Researcher: The target is a bacterial protein containing an N-acetyltransferase domain. Its site spans helices and neighbouring loops and strands, and the binder is a helical, 91-residue minibinder.

Target: MAAPLNVAERLGLPRVGGRFRLEAGPEPRGPVLVVSLEDGQVAGTIGLEEGEGPSALLIRSLCIEEGRRSYGAGSEAARLLLRAAFTSDFRTVRAWAPGERGLALYFWVRMGLRPLHGEGPDGGIWLERRRAE

Starting binder: MSRRKRKLSKKLQKKVEKLFDDLKEVDADKVDETKKKHKGKLTEETLDDFFEKFMEEHPDKLKKYYKRNPKKKKRIMKNIMDIAKEIMKED

Modelled complex:
């Protein structure tokens, strides 16, 4: 059975920037791996899905492992992902921020995503960044 | 490249300190510990680090605080968004 390109393939992984390389994970629909260029080890994961429409990317999660956190590690990984998405076929990136957690809200607004109007079914906030034309 | 290590503007530092005052009601020891770790220096880098560490270690405390203090929840969320947007204006 032929399957359409998954998100990692559409992103053109691997992609390198800063201290990290983003790589496709071992599972076709699994999270993308954040790999440290310093030692070649996995430093974290990014959960991704296709959003609504063929050019939308949804970020479900971004996690840097506790023992590998340094100043701005999550931000560097996110910026690399956003650059990969906007230099690929994606025109929008969305992320979910639980309304009760200030980190997610701060983090995504800091990455240039803007809150969408309205709450999701579980009371969180969707955020979106569009590719510049 | 090292813009993340420059001190935040005085206007922005005041906004961050107001946010820290609110977060002390959630977990004063953690706020103080984090501020000591960065020697009180407020830069993009140390602020990002604060959010990553403060929220990841004790998310349940913030959830419980918000449920008891819905007015403070709204204020804290607005302050966080304002701070993030203000940092982006410098880009």
């Amino acid at each position: 059975m032929a399957a359409p390109l998954n998100v990692a393939e559409r992103l053109g992984l691997p992609r390198v920037g800063g201290r990290f390389r983003l790589e496709a994970g071992p599972e076709p629909r699994g999270p993308v791996l954040v790999v440290s260029l310093e030692d070649g080890q996995v430093a974290g994961t990014i959960g991704l899905e296709e959003g609504e429409g063929p050019s939308a990317l949804l970020i479900r999660s971004l996690c840097i492992e506790e023992g590998r956190r340094s100043y701005g590690a999550g931000s560097e990984a996110a910026r690399l992902l956003l650059r990969a998405a906007f230099t690929s076929d994606f025109r929008t990136v969305r992320a979910w921020a639980p309304g009760e957690r200030g980190l997610a809200l701060y983090f995504w607004v800091r990455m240039g995503l803007r809150p969408l109007h309205g709450e999701g079914p579980d009371g969180g906030i969707w955020l979106e960044r569009r590719r510049a034309e | 490249m090292s813009r993340r290590k420059r001190k935040l503007s005085k206007k922005l530092q005041k906004k961050v300190e107001k946010l820290f005052d609110d977060l002390k009601e959630v977990d004063a020891d953690k706020v103080d510990e984090t501020k000591k770790k960065h020697k009180g220096k407020l830069t993009e880098e140390t602020l990002d680090d604060f959010f990553e560490k403060f929220m990841e270690e004790h998310p349940d405390k913030l959830k419980k605080y918000y449920k008891r203090n819905p007015k403070k929840k709204k204020r804290i969320m607005k302050n966080i968004m304002d701070i993030a947007k203000e940092i982006m204006k410098e880009d």

Modeller: All structures and binding outcomes here are computed, not measured.

Researcher: Binder Glu52, in helix 3, rests against target Leu103. Does Glu52Asn give the target a stronger partner?

Modeller: No, a weaker one is predicted. The candidate has no reliable placement, so contacts cannot explain why.

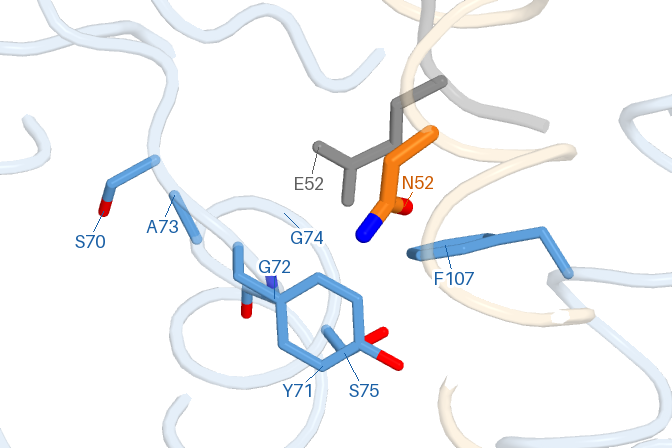
Glu52Asn near target Gly74, Ser75 and Phe107, with the old side chain gray, the new one orange and target residues blue. The close-ups each come from a single predicted structure, whose polar contacts are dashed; some don't hold up in repeat predictions, and the text doesn't count them.

Researcher: In helix 3, Phe51 touches target Leu103 and Tyr106, and Tyr66 touches Glu100. In helix 4, Met77 meets target Leu105 and Ile125. I'm considering ordering Phe51Met, Tyr66Phe and Met77Arg together. Is binding better or worse?

Modeller: Predicted binding improves, making this the parent sequence, the best so far and the basis for further mutations. Met51 adds target Phe107, while Phe66 only grazes Gly99 and Gly102. Arg77 keeps the packing and adds a salt bridge to target Glu119 and a hydrogen bond to Gly123's backbone. Its long, charge-tipped chain plausibly suits that mixed surface, though no mutation is isolated.

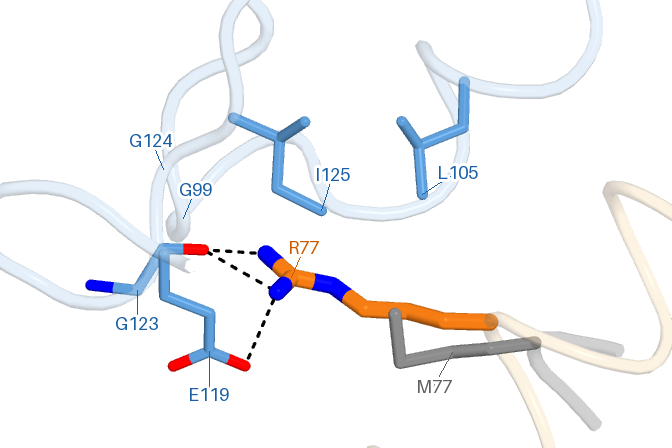
Met77Arg beside target Leu105, Glu119, Gly123 and Ile125.

Researcher: Met55, in helix 3, contacts target Arg101, Leu103, Ala104 and Phe107. Would Met55Gln change binding?

Modeller: Essentially no change is predicted, so the parent sequence stays. Gln55 hydrogen-bonds to the backbone of target Gly102 and Leu103 but gives up Ala104 and Phe107, perhaps an even trade.

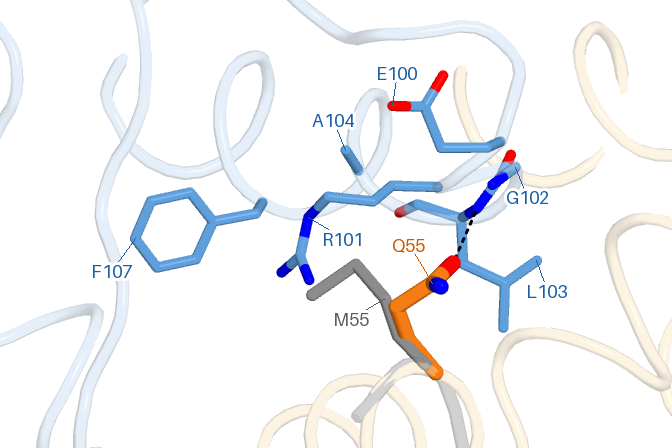
Met55Gln beside target Gly102, Leu103, Ala104 and Phe107.

Researcher: Ala84, in helix 4, touches target Tyr106, Val109 and Arg110. I need something at least as good as the parent sequence. Does Ala84Leu clear that bar?

Modeller: It matches it in the predictions, and is not kept. Leucine meets the same residues, and gains and losses elsewhere may cancel.

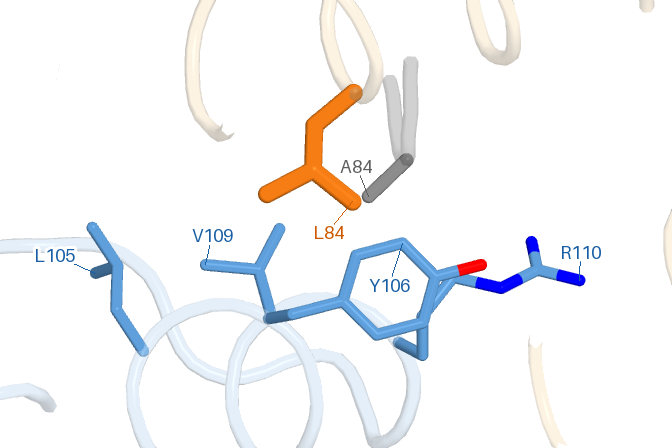
Ala84Leu beside target Tyr106, Val109 and Arg110.

Researcher: Lys73, in helix 4, forms a salt bridge with target Glu119. Does Lys73Arg make a stronger partner?

Modeller: No, an equivalent one is predicted, and lysine stays. Arginine preserves the charge and the bridge, which probably explains the tie.

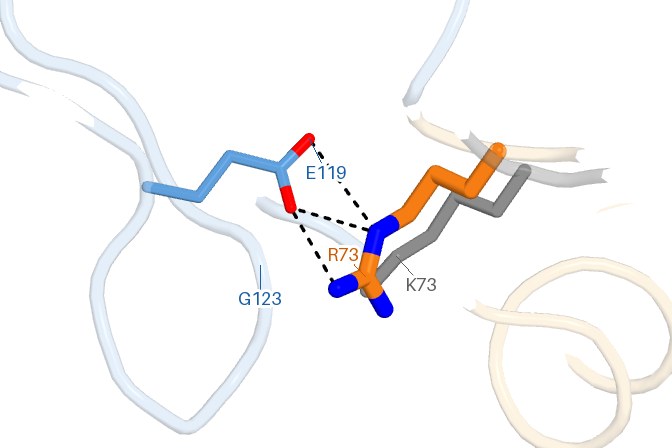
Lys73Arg near target Glu119 and Gly123.

Researcher: Binder Met55 lies against the target's Leu103 patch, Glu56 pairs with Arg101, Pro59 grazes Glu100, and Met81 touches Leu105 and Pro115. Is a candidate with Met55Gln, Glu56Gln, Pro59Gln and Met81Phe better or worse?

Modeller: Better by prediction, and all four are carried forward. The glutamines hydrogen-bond to the target: Gln55 to the Gly102 and Leu103 backbone, Gln56 to Arg69, and Gln59 to Arg101. Phe81 meets target Val109 and Pro115. Removing proline may also steady helix 3, but the credit belongs to the set.

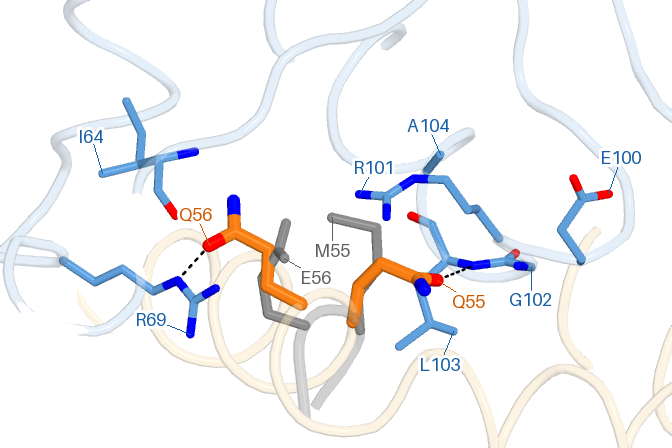
Met55Gln and Glu56Gln near target Arg69, Arg101, Gly102 and Leu103.

Researcher: Binder Ala84 still touches target Tyr106, Val109 and Arg110. Would Ala84Leu make this parent sequence bind any differently?

Modeller: Yes, more strongly as modelled, and it is kept. Leucine has the same partners, while binder Glu52 gains target Phe107, Glu57 gains Arg69, and Phe81 trades Val109 for Leu105. Given the earlier tie, the value of extra bulk seems to depend on the surrounding sequence.

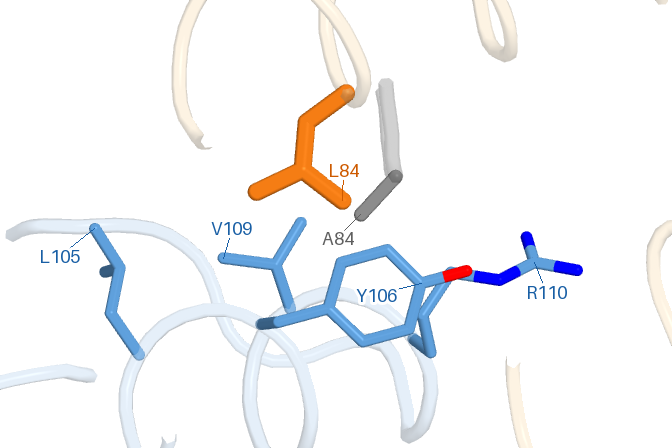
Ala84Leu among target Leu105, Tyr106, Val109 and Arg110.

Researcher: Binder Lys53 and Gln56 skim the target around Arg69, while Arg77 contacts Leu105, Glu119, Gly123 and Ile125. Do Lys53Trp, Gln56Phe and Arg77Glu together at least match the parent sequence?

Modeller: No, predicted binding falls far short. Both aromatics find packing, but Glu77 swaps arginine's contacts for a hydrogen bond to target Gly102's backbone. Reversing the charge near target Glu119 is a likely cause, though not isolated.

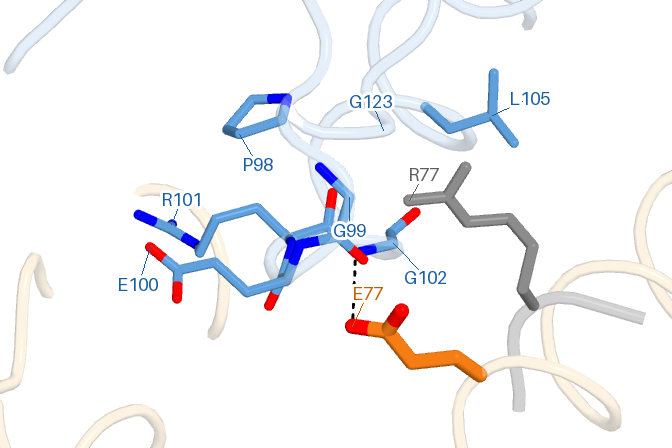
Arg77Glu near target Gly102, Leu105 and Gly123.

Researcher: Binder Leu84 sits against target Tyr106, Val109 and Arg110. Does Leu84Val give a stronger partner?

Modeller: No, a far weaker one is predicted. Valine keeps those neighbours, but binder Glu52 loses contacts with target Gly74, Ser75 and Phe107. Valine branches close to the backbone and suits helices poorly, so it may shift how the binder sits.

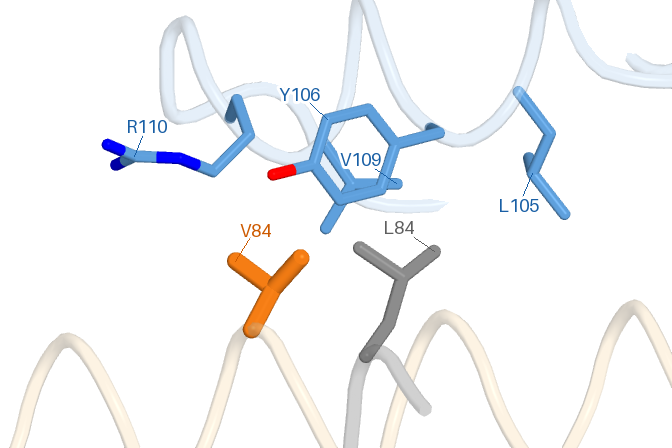
Leu84Val beside target Tyr106, Val109 and Arg110.

Researcher: Leu23 reaches target Leu103 from helix 1. If I order Leu23Val, should I expect better or worse binding?

Modeller: Expect much worse. No dependable bound arrangement emerges. The shorter side chain might miss the target or loosen the binder's core, but that is conjecture.

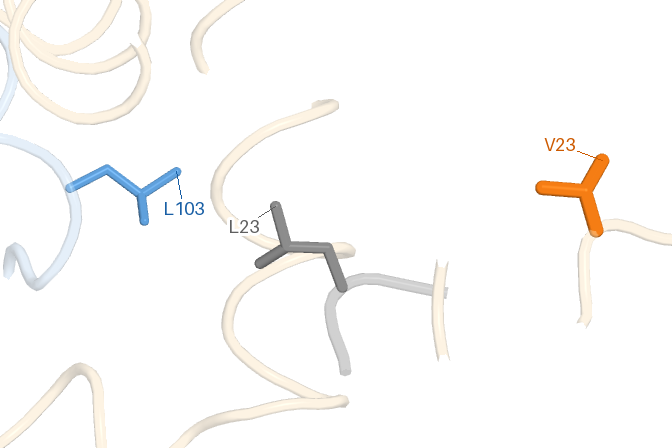
Leu23Val near target Leu103, laid onto the parent sequence's pose.

Researcher: Binder Gln56 brushes target Leu62, Ile64 and Arg69, Arg77 pairs with Glu119, and Leu84 touches the Tyr106 helix. Would Gln56His, Arg77Pro and Leu84Tyr together alter binding?

Modeller: Yes, it is predicted to weaken greatly, with no trustworthy placement. Proline cannot form the salt bridge and may disrupt helix 4, while tyrosine may crowd the interface. Their effects cannot be separated.

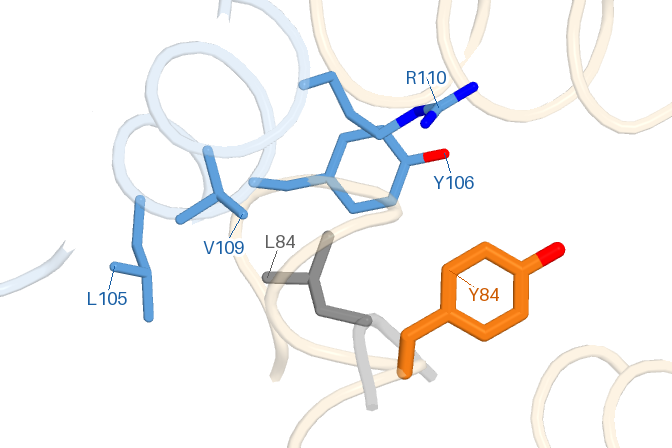
Leu84Tyr near target Tyr106, Val109 and Arg110, laid onto the parent sequence's pose.

Researcher: Glu57, in helix 3, leans on target Arg69. Is Glu57Pro at least as good as the parent sequence?

Modeller: No, it falls far short in the predictions. Pro57 makes no lasting target contact, and binder Asp49, Glu52 and Gln55 each lose an interaction. Lacking a backbone amide hydrogen, proline probably distorts the helix carrying them.

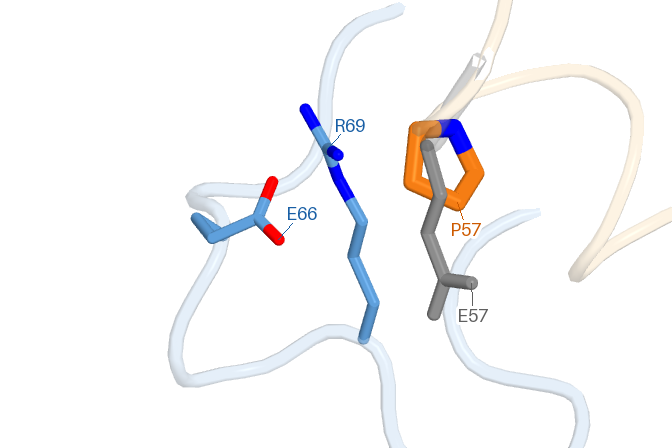
Glu57Pro near target Glu66 and Arg69.

Researcher: Binder Glu52 now hydrogen-bonds to target Gly74 and Ser75 and touches Phe107. Does Glu52Tyr make a stronger partner?

Modeller: Yes, a stronger one is predicted, and it becomes the parent sequence. Tyr52 hydrogen-bonds to the backbone of target Leu62 and Ile64 and nestles against both, plus Gly74 and Phe107. Its ring seems to fill a hydrophobic recess while its hydroxyl reaches the strand backbone.

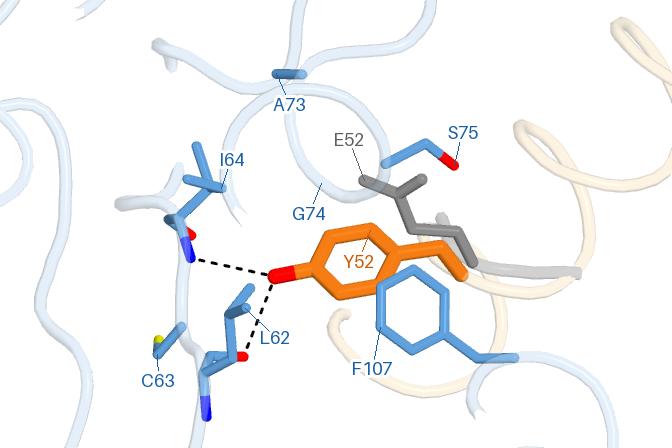
Glu52Tyr among target Leu62, Ile64, Gly74 and Phe107.

Researcher: Binder Tyr52 occupies that recess, Lys53 hydrogen-bonds to target Arg69's backbone, Phe66 touches Glu100 and Gly102, and Lys73 touches Gly99. Is a candidate with Tyr52Arg, Lys53Gln, Phe66Tyr and Lys73Phe better or worse?

Modeller: Much worse, by prediction. All four still touch the target, but positions 52 and 53 lose their hydrogen bonds to its backbone, which may contribute to the drop.

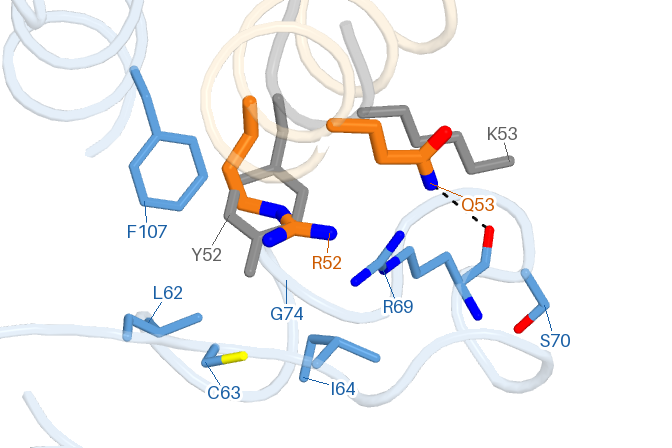
Tyr52Arg and Lys53Gln near target Leu62, Ile64 and Arg69.

Researcher: Asp48, in helix 3, hydrogen-bonds to target Tyr106 and pairs with Arg110. Binder Leu84 touches both, and Gln55 bonds to the target's Gly102 and Leu103 backbone. Would Asp48Leu, Gln55Trp and Leu84Tyr together make a difference?

Modeller: Yes, modelled binding is far weaker, and the placement is uncertain. Lost polar partners and added bulk are both plausible causes.

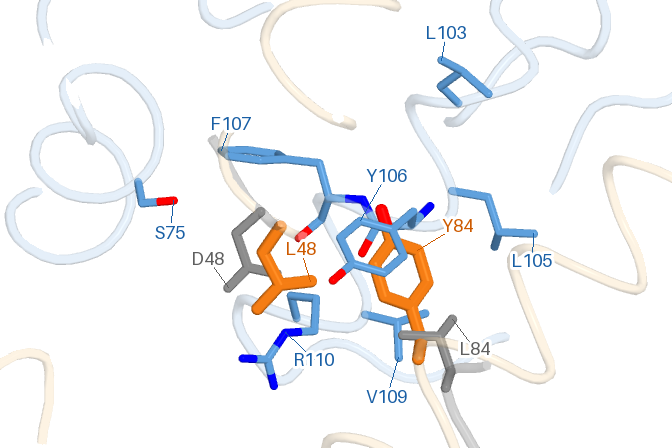
Leu84Tyr and Asp48Leu near target Tyr106 and Arg110, laid onto the parent sequence's pose.

Researcher: Binder Glu44 and Asp48 form salt bridges with target Arg110, which Leu84 also touches, and Arg77 pairs with target Glu119. Does combining Glu44Tyr, Asp48Ala, Arg77Tyr and Leu84Val at least match the parent sequence?

Modeller: No, predicted binding falls far short, without a reliable complex. Removing those charge pairs probably hurts, although Leu84Val was already damaging alone.

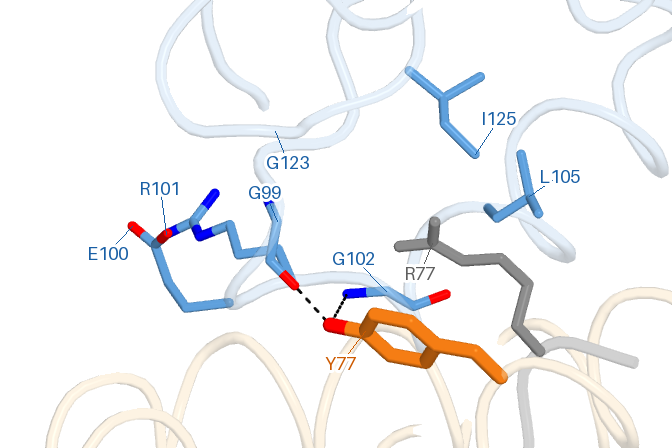
Arg77Tyr near target Leu105, Gly123 and Ile125.

Researcher: Binder Phe66 lies against target Glu100 and Gly102. Does Phe66Val give a stronger partner?

Modeller: No, a weaker one is predicted. Val66 keeps only target Glu100, and the binder's Leu62 loses target Leu103. A broad ring probably covers this loop better.

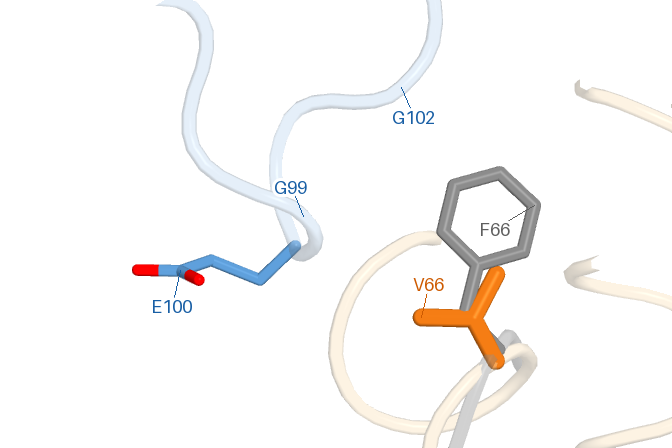
Phe66Val beside target Gly99, Glu100 and Gly102.

Researcher: Which candidate is best overall?

Modeller: The one carrying Phe51Met, Glu52Tyr, Met55Gln, Glu56Gln, Pro59Gln, Tyr66Phe, Met77Arg, Met81Phe and Ala84Leu. It is predicted to bind far better than the start, with a confidently modelled interface.

Final binder: MSRRKRKLSKKLQKKVEKLFDDLKEVDADKVDETKKKHKGKLTEETLDDFMYKFQQEHQDKLKKYFKRNPKKKKRIRKNIFDILKEIMKED

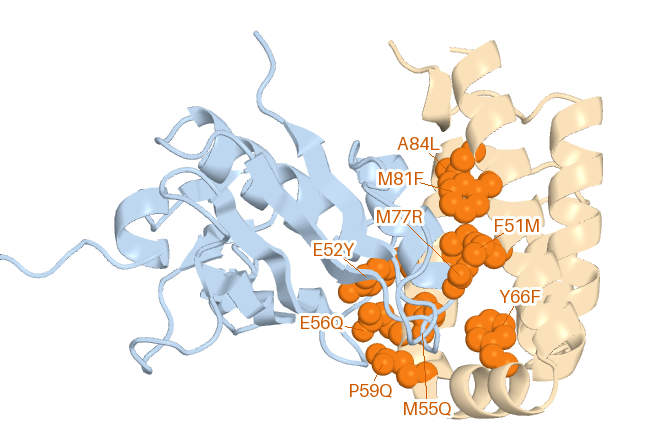
The whole final complex, with the target pale blue, the binder pale orange and side chains that differ from the start as orange spheres.

Researcher: What does this target want from a binder?

Modeller: The predictions favor hydrophobic packing along the target helix from Leu103 to Arg110, bordered by polar contacts. Single mutations support tyrosine at binder position 52 for packing and backbone hydrogen bonds, leucine at 23 and phenylalanine at 66. Leucine at 84 helps too, given suitable surroundings.

Combined mutations give less direct support to binder Arg77 facing target Glu119, acids at 44 and 48 facing target Arg110, glutamines at 55 and 59 along the target's Arg101 loop, and hydrophobic side chains at 51 and 81. The predictions favor avoiding new prolines in the interface helices, valine at 23, 66 or 84, asparagine at 52, and combinations that remove those salt bridges.